Side-chain swaps in a minibinder against a PAS domain-containing protein

The target is a PAS domain-containing protein from Erythrobacteraceae.

Target sequence: MTTSERCAAIVTDPHQPDNPIVECNDQFLKLTGYERHEVIGRNCRFLTGPETDPKHSKLLHDAIAEQRPVVAEIINYRKDGTPFLNSVMIAPIFDADHSLTGFIGSQVDVSSYSPQTFASLREERAKRLAQNLTPRQRDVLSLLARGKPLKQIAFSLGLSERTVKMHRAAMLRSLQVATNAEAIRIAVRADI

Starting binder sequence: MKKKKKRRKKIEKLFEIFGKLNQIFIPVILDSDLPEDEKEKILEKYHDELQEKVDEIDKELEE

Predicted complex (target, then binder):
């Protein structure tokens, strides 16, 4: 429903270290909430955050490395920390000698067009992280999400508190979070 | 000076063409349950169109 407006767009330069943004339009600045000087010279990954699935970042990275076009829907973050579902299309640009000169990328906020997709991607990410937990890590997470203190978790599992702390630390690493509160949010989103 | 103005004009034209092509191709790619091989064919067609327009822009700006 934005057919009358230009989309947010960037150009990157793969000949500079880390393929930085070298051009962007005003629509990109408006979408992301960044100013131009905060964007130029940076790789687009600065838009990622806690709920961004690394699988989607890898799809974009691999397409850039292979010099092929790609489309992906990826959770990105505005400067104020607001997440949105970004429909990203990237394409290589070549000169007359068939030498790569750059990549051009578009960004479209599709959160309101695809609210179920946005929710589903966040849920899918949480479920995938939770599925990689060991049984003990999952047991600890489930009891934490029910508000159980470490002593009660240890008692329920027949383990020492030291052993529970070890499983909790491994669980936090497997979920890629730093705090129990973050882990509990993942448990809720994964329906644990 | 002339080189800087030419580059900025190229970028402006690129963003305009990119926007128009994306209005056509993004809905096709995102709103369907296309097999991956058909999605790749559509992306290749999109890229061919984009590159053709880039080549046209480059020719226009060399004059």
């Amino acid at each position: 429903m934005t057919t009358s407006e230009r989309c947010a767009a960037i150009v990157t330069d793969p000949h500079q270290p880390d393929n930085p943004i070298v051009e962007c339009n005003d629509q990109f600045l408006k979408l992301t909430g960044y100013e131009r000087h905060e964007v130029i010279g940076r790789n687009c990954r600065f838009l990622t955050g806690p709920e961004t699935d690394p699988k989607h970042s890898k799809l974009l990275h691999d397409a850039i490395a292979e010099q092929r076009p790609v489309v992906a829907e990826i959770i990105n973050y505005r400067k104020d920390g607001t997440p949105f579902l970004n429909s990203v299309m990237i394409a290589p640009i070549f000169d007359a000698d068939h030498s790569l000169t750059g990549f051009i990328g578009s960004q479209v906020d599709v959160s309101s067009y695809s609210p179920q997709t946005f929710a589903s991607l966040r849920e899918e990410r949480a479920k995938r992280l939770a599925q990689n937990l060991t049984p003990r890590q999952r047991d600890v997470l489930s009891l934490l999400a029910r508000g159980k203190p470490l002593k009660q978790i240890a008692f329920s599992l027949g383990l020492s508190e030291r052993t529970v702390k070890m499983h909790r630390a491994a669980m936090l690493r497997s979920l890629q979070v730093a705090t129990n509160a973050e882990a509990i949010r993942i448990a809720v989103r994964a329906d644990i | 000076m002339k080189k800087k103005k030419k580059r900025r004009k190229k970028i402006e034209k690129l963003f305009e063409i990119f926007g128009k092509l994306n209005q056509i191709f993004i809905p096709v790619i995102l709103d369907s349950d296309l097999p991956e091989d058909e999605k790749e064919k559509i992306l290749e067609k999109y890229h061919d169109e984009l590159q053709e327009k880039v080549d046209e822009i480059d020719k226009e700006l060399e004059e």

All structures and outcomes here are computed rather than measured, so real binding may differ.

1. The first mutant combines Ile24Glu and Ile26Leu in the binder's first helix. Ile24 has no lasting target contact, while Ile26 rests against target Met89. Our calculations indicate that the pair favors complex formation. Leu26 still meets Met89 and Glu24 finds no partner, so the contacts leave the gain unexplained. This mutant becomes the running best.

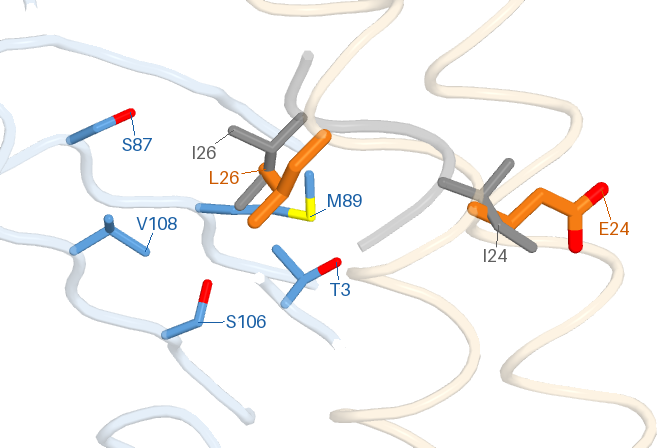
Ile26Leu and Ile24Glu, with old side chains gray, new ones orange, and target residues including Ser87, Met89 and Val108 blue. Each close-up shows one of several predicted models, with close polar atoms joined by dashes; the discussion ignores those that don't recur across predictions.

2. Arg7Leu and Leu14Phe change the first helix, where Arg7 forms a salt bridge with target Glu23 and Leu14 touches target Ile104. The prediction for this pair is a large impairment. Leu7 loses the bridge, and Phe14 reaches target Ile93 as well as Ile104. Either the lost charge pair or crowding by the ring could be responsible. Neither swap is kept.

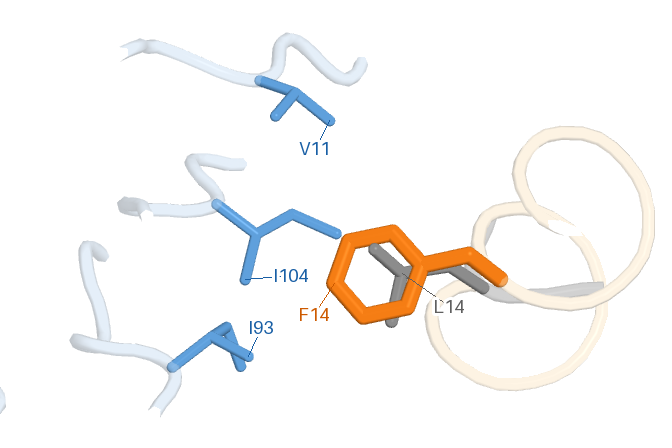
Leu14Phe beside target Val11, Ile93 and Ile104.

3. Glu24Asn replaces a first-helix residue with no regular target partner. It would seem that the swap leaves predicted affinity about where it was. Asn24 also stays clear of the target, which probably explains the tolerance. The bridge from binder Arg7 to target Glu23 disappears at no evident cost. Glu24 stays.

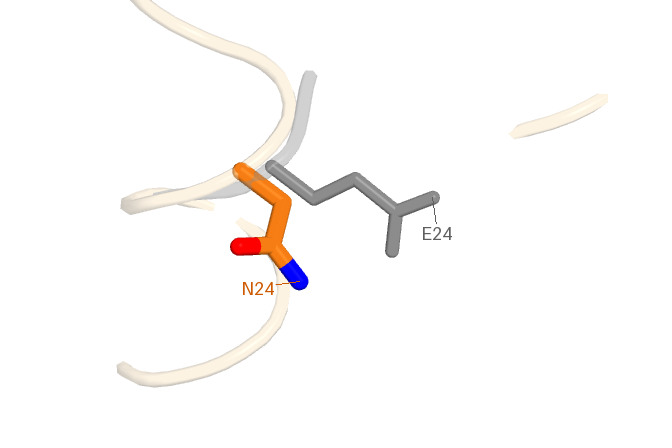
Glu24Asn, with no target residue near enough to draw.

4. Val54Arg alters a second-helix residue that leans on target Ile93. Our calculations indicate that it disfavors complex formation. Arg54 keeps that contact, touches target Asp95 and hydrogen-bonds to the backbone of target Phe94, but binder Leu43 loses target Val71. A long, charged side chain may suit this hydrophobic spot poorly despite the added bond. Val54 is retained.

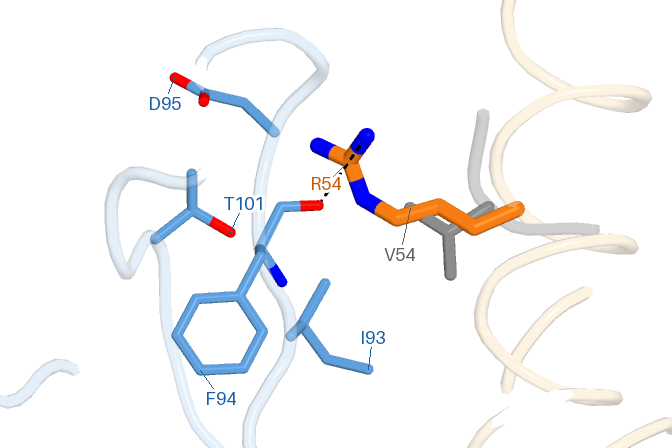
Val54Arg beside target Ile93, Phe94 and Asp95.

5. Phe18Ile removes a first-helix ring that lies against target Ala9, Ile104, Gly105 and Ser106. This appears to leave predicted affinity higher. Ile18 touches only Ile104, which binder Leu14 and Phe15 no longer reach. The lost contacts do not explain the gain, though a smaller side chain may sit more easily against the target's strands. Ile18 joins the running best.

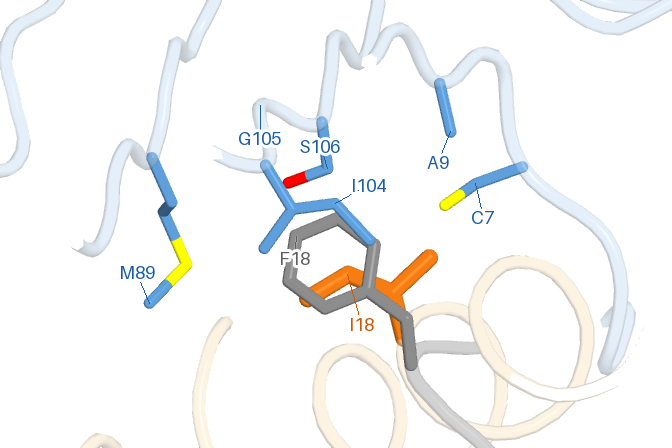
Phe18Ile among target residues including Ala9, Ile104, Gly105 and Ser106.

6. Asn22His and Ile29Lys come together in the first helix. Asn22 touches target Cys7 and hydrogen-bonds to target Ser106, while Ile29 meets target Val71 and Met89. The computed verdict is a probable improvement. The binder shifts, and His22 nestles among target Ser87 to Met89 and Ser106 to Val108, hydrogen-bonding to the backbone and side chain of both serines. Lys29 keeps Val71 and forms a salt bridge with target Glu73. Binder Phe15 and Ile18 gain contacts, while binder Tyr46 loses Met89. Better polar pairing may underlie the gain, but neither swap can take sole credit. Both are carried forward.

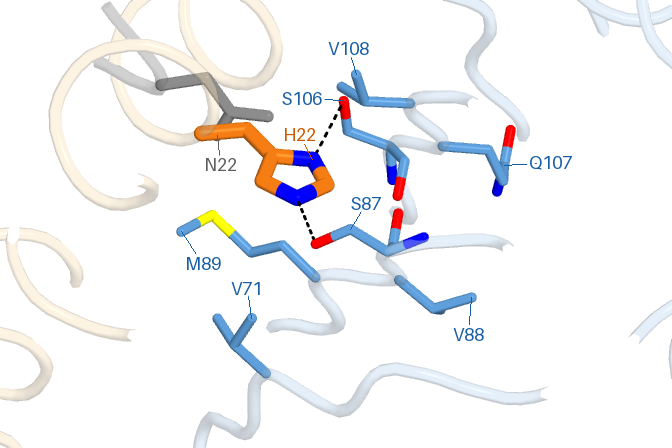
Asn22His, with the old binder overlaid on the new pose, near target Ser87, Met89, Ser106 and Val108.

7. Glu38Gln neutralizes a second-helix residue that sits against the like-charged target Glu182. Our calculations indicate that it is roughly neutral toward complex formation. Gln38 hydrogen-bonds to the backbone of target Gln176 and touches target Val177, so the old repulsion is gone, and presumably it costs little. The running best keeps Glu38.

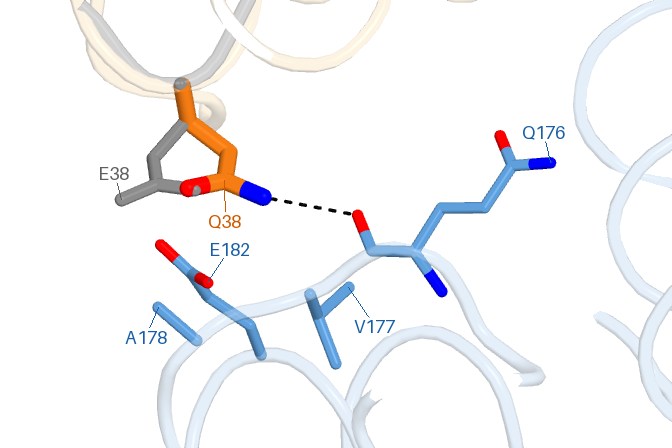
Glu38Gln beside target Gln176, Val177 and Glu182.

8. His22Arg replaces the first-helix ring that links target Ser87 and Ser106. The prediction is a probable impairment. Arg22 still bonds to both serines, but loses target Val88 and Gln107. The binder moves, and its Ile11, Phe15 and Ile18 lose hydrophobic contacts. The longer side chain may keep its bonds only by disturbing the surrounding fit. His22 stays.

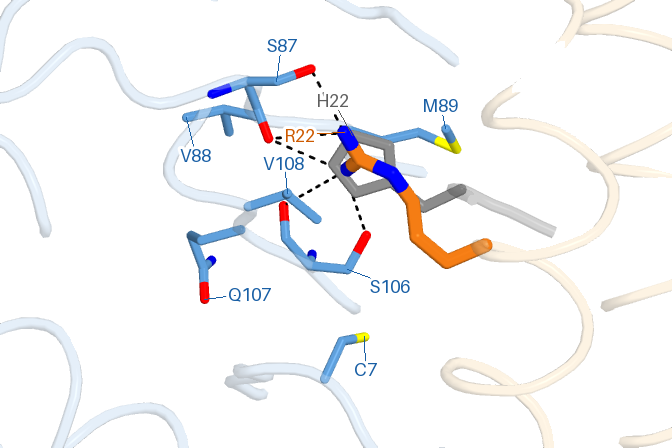
His22Arg near target Cys7, Ser87, Met89 and Ser106.

9. His22Tyr and Pro27Ser both alter the first helix. His22 bonds to target Ser87 and Ser106, and Pro27 lies against target Leu121, Arg122 and Arg125. It would seem that the pair leaves predicted affinity far lower. Tyr22 bonds to Ser87 but no longer to Ser106, and Ser27 makes no lasting contact. Either loss could matter, and both swaps are dropped.

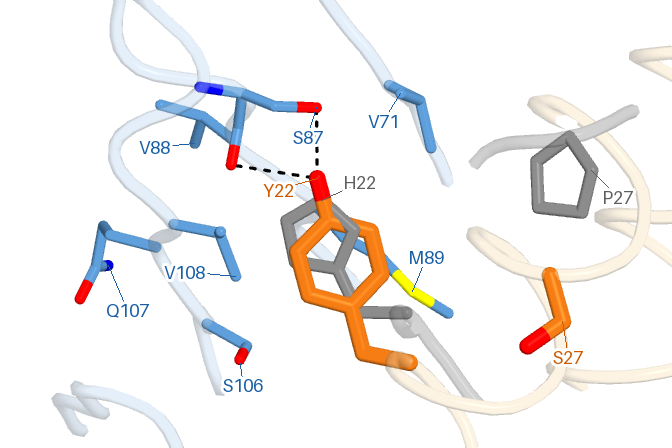
His22Tyr and Pro27Ser, with target residues including Ser87, Met89 and Ser106.

10. Asp33Gln, in the binder's loop, accompanies Glu44His in the second helix. Asp33 forms salt bridges with target Arg185 and Arg189, and Glu44 touches target Pro69. The computed result is a probable wash. His44 still meets Pro69, while Gln33 lets go of the target. The bridges may be worth little because water competes for charged groups. The running best is unchanged.

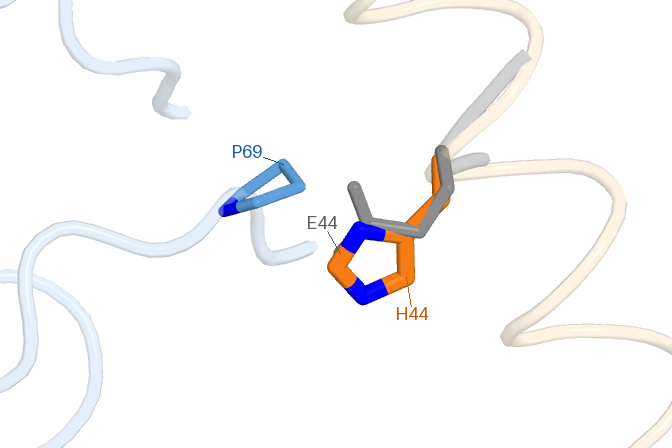
Glu44His beside target Pro69.

11. Arg7Lys and Leu30Gly lie toward opposite ends of the first helix, where Arg7 pairs with target Glu23 and Leu30 touches target Phe118. Together they appear to leave modelled affinity about the same. Neither new residue holds a contact, and binder Lys29 loses its bridge to target Glu73. These interactions look dispensable, which makes Leu14Phe the likelier cause of mutant 2's decline. Neither swap is adopted.

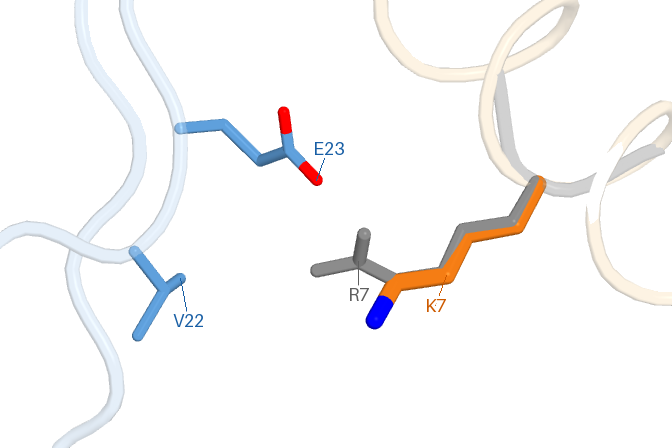
Arg7Lys beside target Val22 and Glu23.

12. Leu30Arg puts a charge at the end of the first helix, in place of the leucine touching target Phe118. Expected affinity would seem to remain about where it was. Arg30 instead rests on target Tyr113 and hydrogen-bonds to target Ser114, while binder Leu26 and Lys29 lose some packing. The position appears tolerant of very different side chains. Leu30 remains.

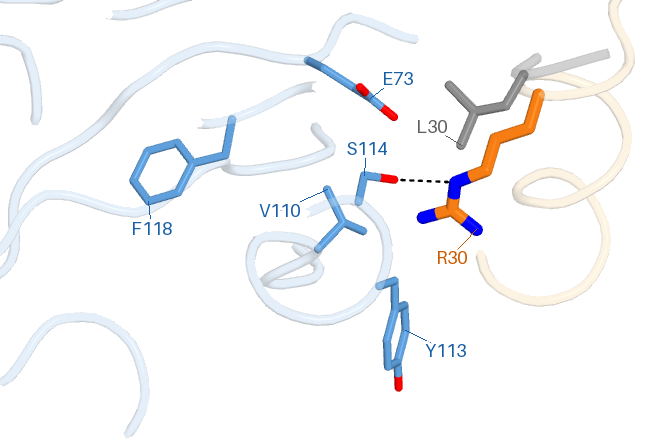
Leu30Arg near target Tyr113, Ser114 and Phe118.

13. His22Tyr now comes alone, replacing the histidine bonded to target Ser87 and Ser106. Our calculations indicate that it strongly disfavors complex formation. Tyr22 again lacks the Ser106 bonds, and binder Phe25, Leu26 and Lys29 lose contacts. The larger ring probably cannot link both strands as histidine does. This swap could account for mutant 9, leaving the effect of Pro27Ser unresolved. His22 is kept.

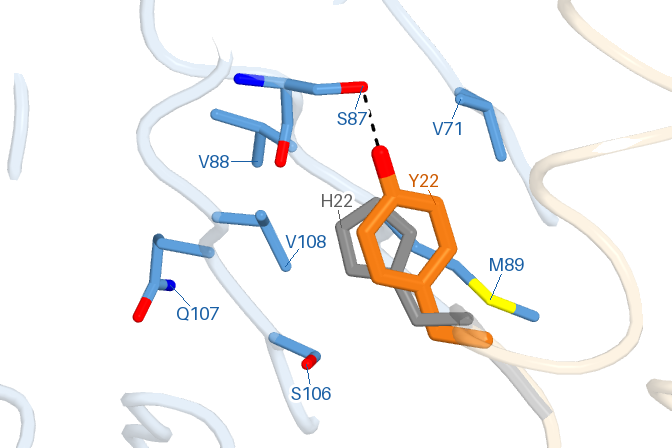
His22Tyr among target Val71, Ser87, Met89, Ser106 and Val108.

14. Leu30Ala and Glu38Asp shorten a residue in each helix. Leu30 touches target Phe118, and Glu38 abuts target Glu182. The prediction for the pair is a probable wash. Ala30 still reaches Phe118, and its backbone hydrogen-bonds to target Arg122. Asp38 remains near the negative charge of Glu182, and binder Leu26 and Lys29 lose packing. Length seems to matter little at either swapped site, and the running best stands.

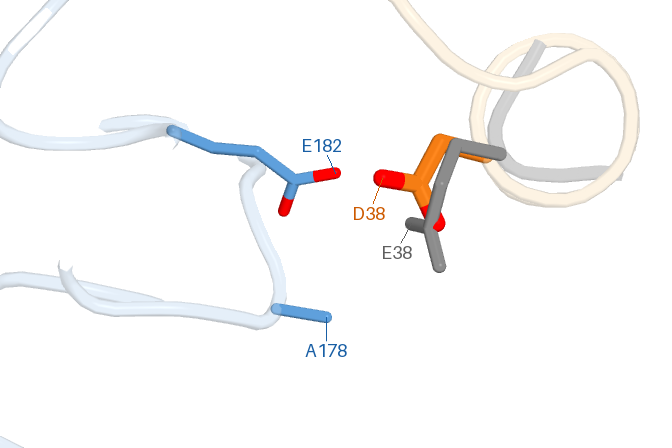
Glu38Asp beside target Ala178 and Glu182.

15. Pro27Lys in the first helix is paired with Tyr46Phe in the second. Pro27 sits against target Leu121, Arg122 and Arg125, while Tyr46 only grazes target Arg125 and Gln176. It would seem that the pair leaves predicted affinity lower. Neither new residue keeps a target contact, and binder Lys29 and Glu44 lose packing. Lysine may be repelled by the arginines, but a cost from Tyr46Phe cannot be excluded. Both swaps are set aside.

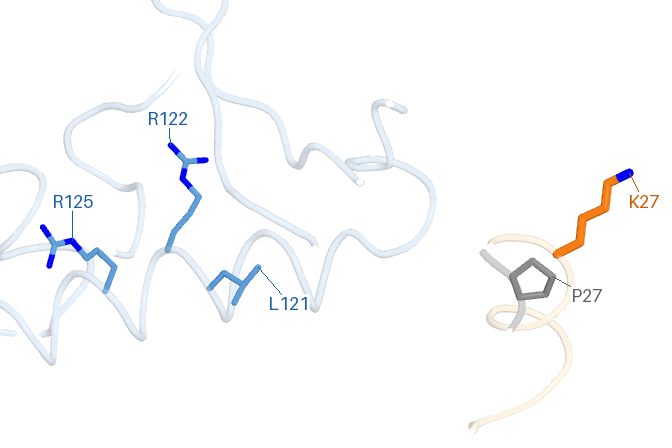
Pro27Lys beside target Leu121, Arg122 and Arg125.

The best design overall is mutant 6, which carries Phe18Ile, Asn22His, Ile24Glu, Ile26Leu and Ile29Lys. It is predicted to bind far better than the start, and its interface is modelled with confidence.

Final binder sequence: MKKKKKRRKKIEKLFEIIGKLHQEFLPVKLDSDLPEDEKEKILEKYHDELQEKVDEIDKELEE

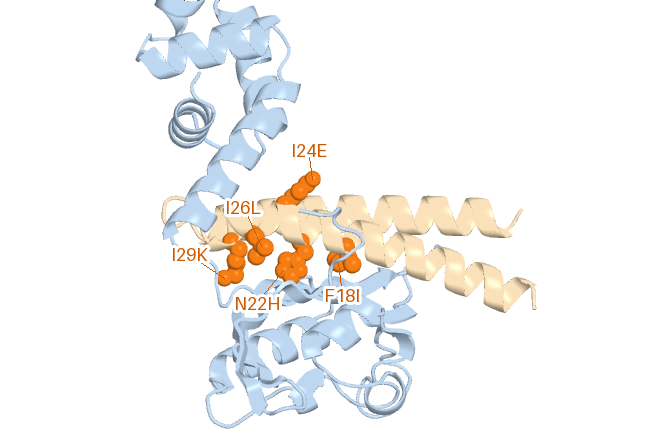
The whole final complex, with the target pale blue, the binder pale orange, and side chains that differ from the start as orange spheres.

Against this target, the predictions most clearly favor histidine at binder position 22, linking target Ser87 and Ser106, and they disfavor the bigger arginine and especially tyrosine. They prefer modest hydrophobic side chains against the target's strands: isoleucine over phenylalanine at binder position 18, and valine over arginine at 54. Binder Phe15, Leu43, His47 and Gln51 also hold the modelled interface, though no swap tests them.

Binder Glu24, Leu26 and Lys29 are favored only as parts of pairs, and the case for keeping Leu14 and Pro27 likewise rests on paired swaps. Binder positions 24, 30, 33, 38 and 44 appear tolerant, as does 7 toward lysine. Overall, the predictions favor a comfortable fit along the target's strands over outlying salt bridges, and argue against adding bulk there merely to gain contacts.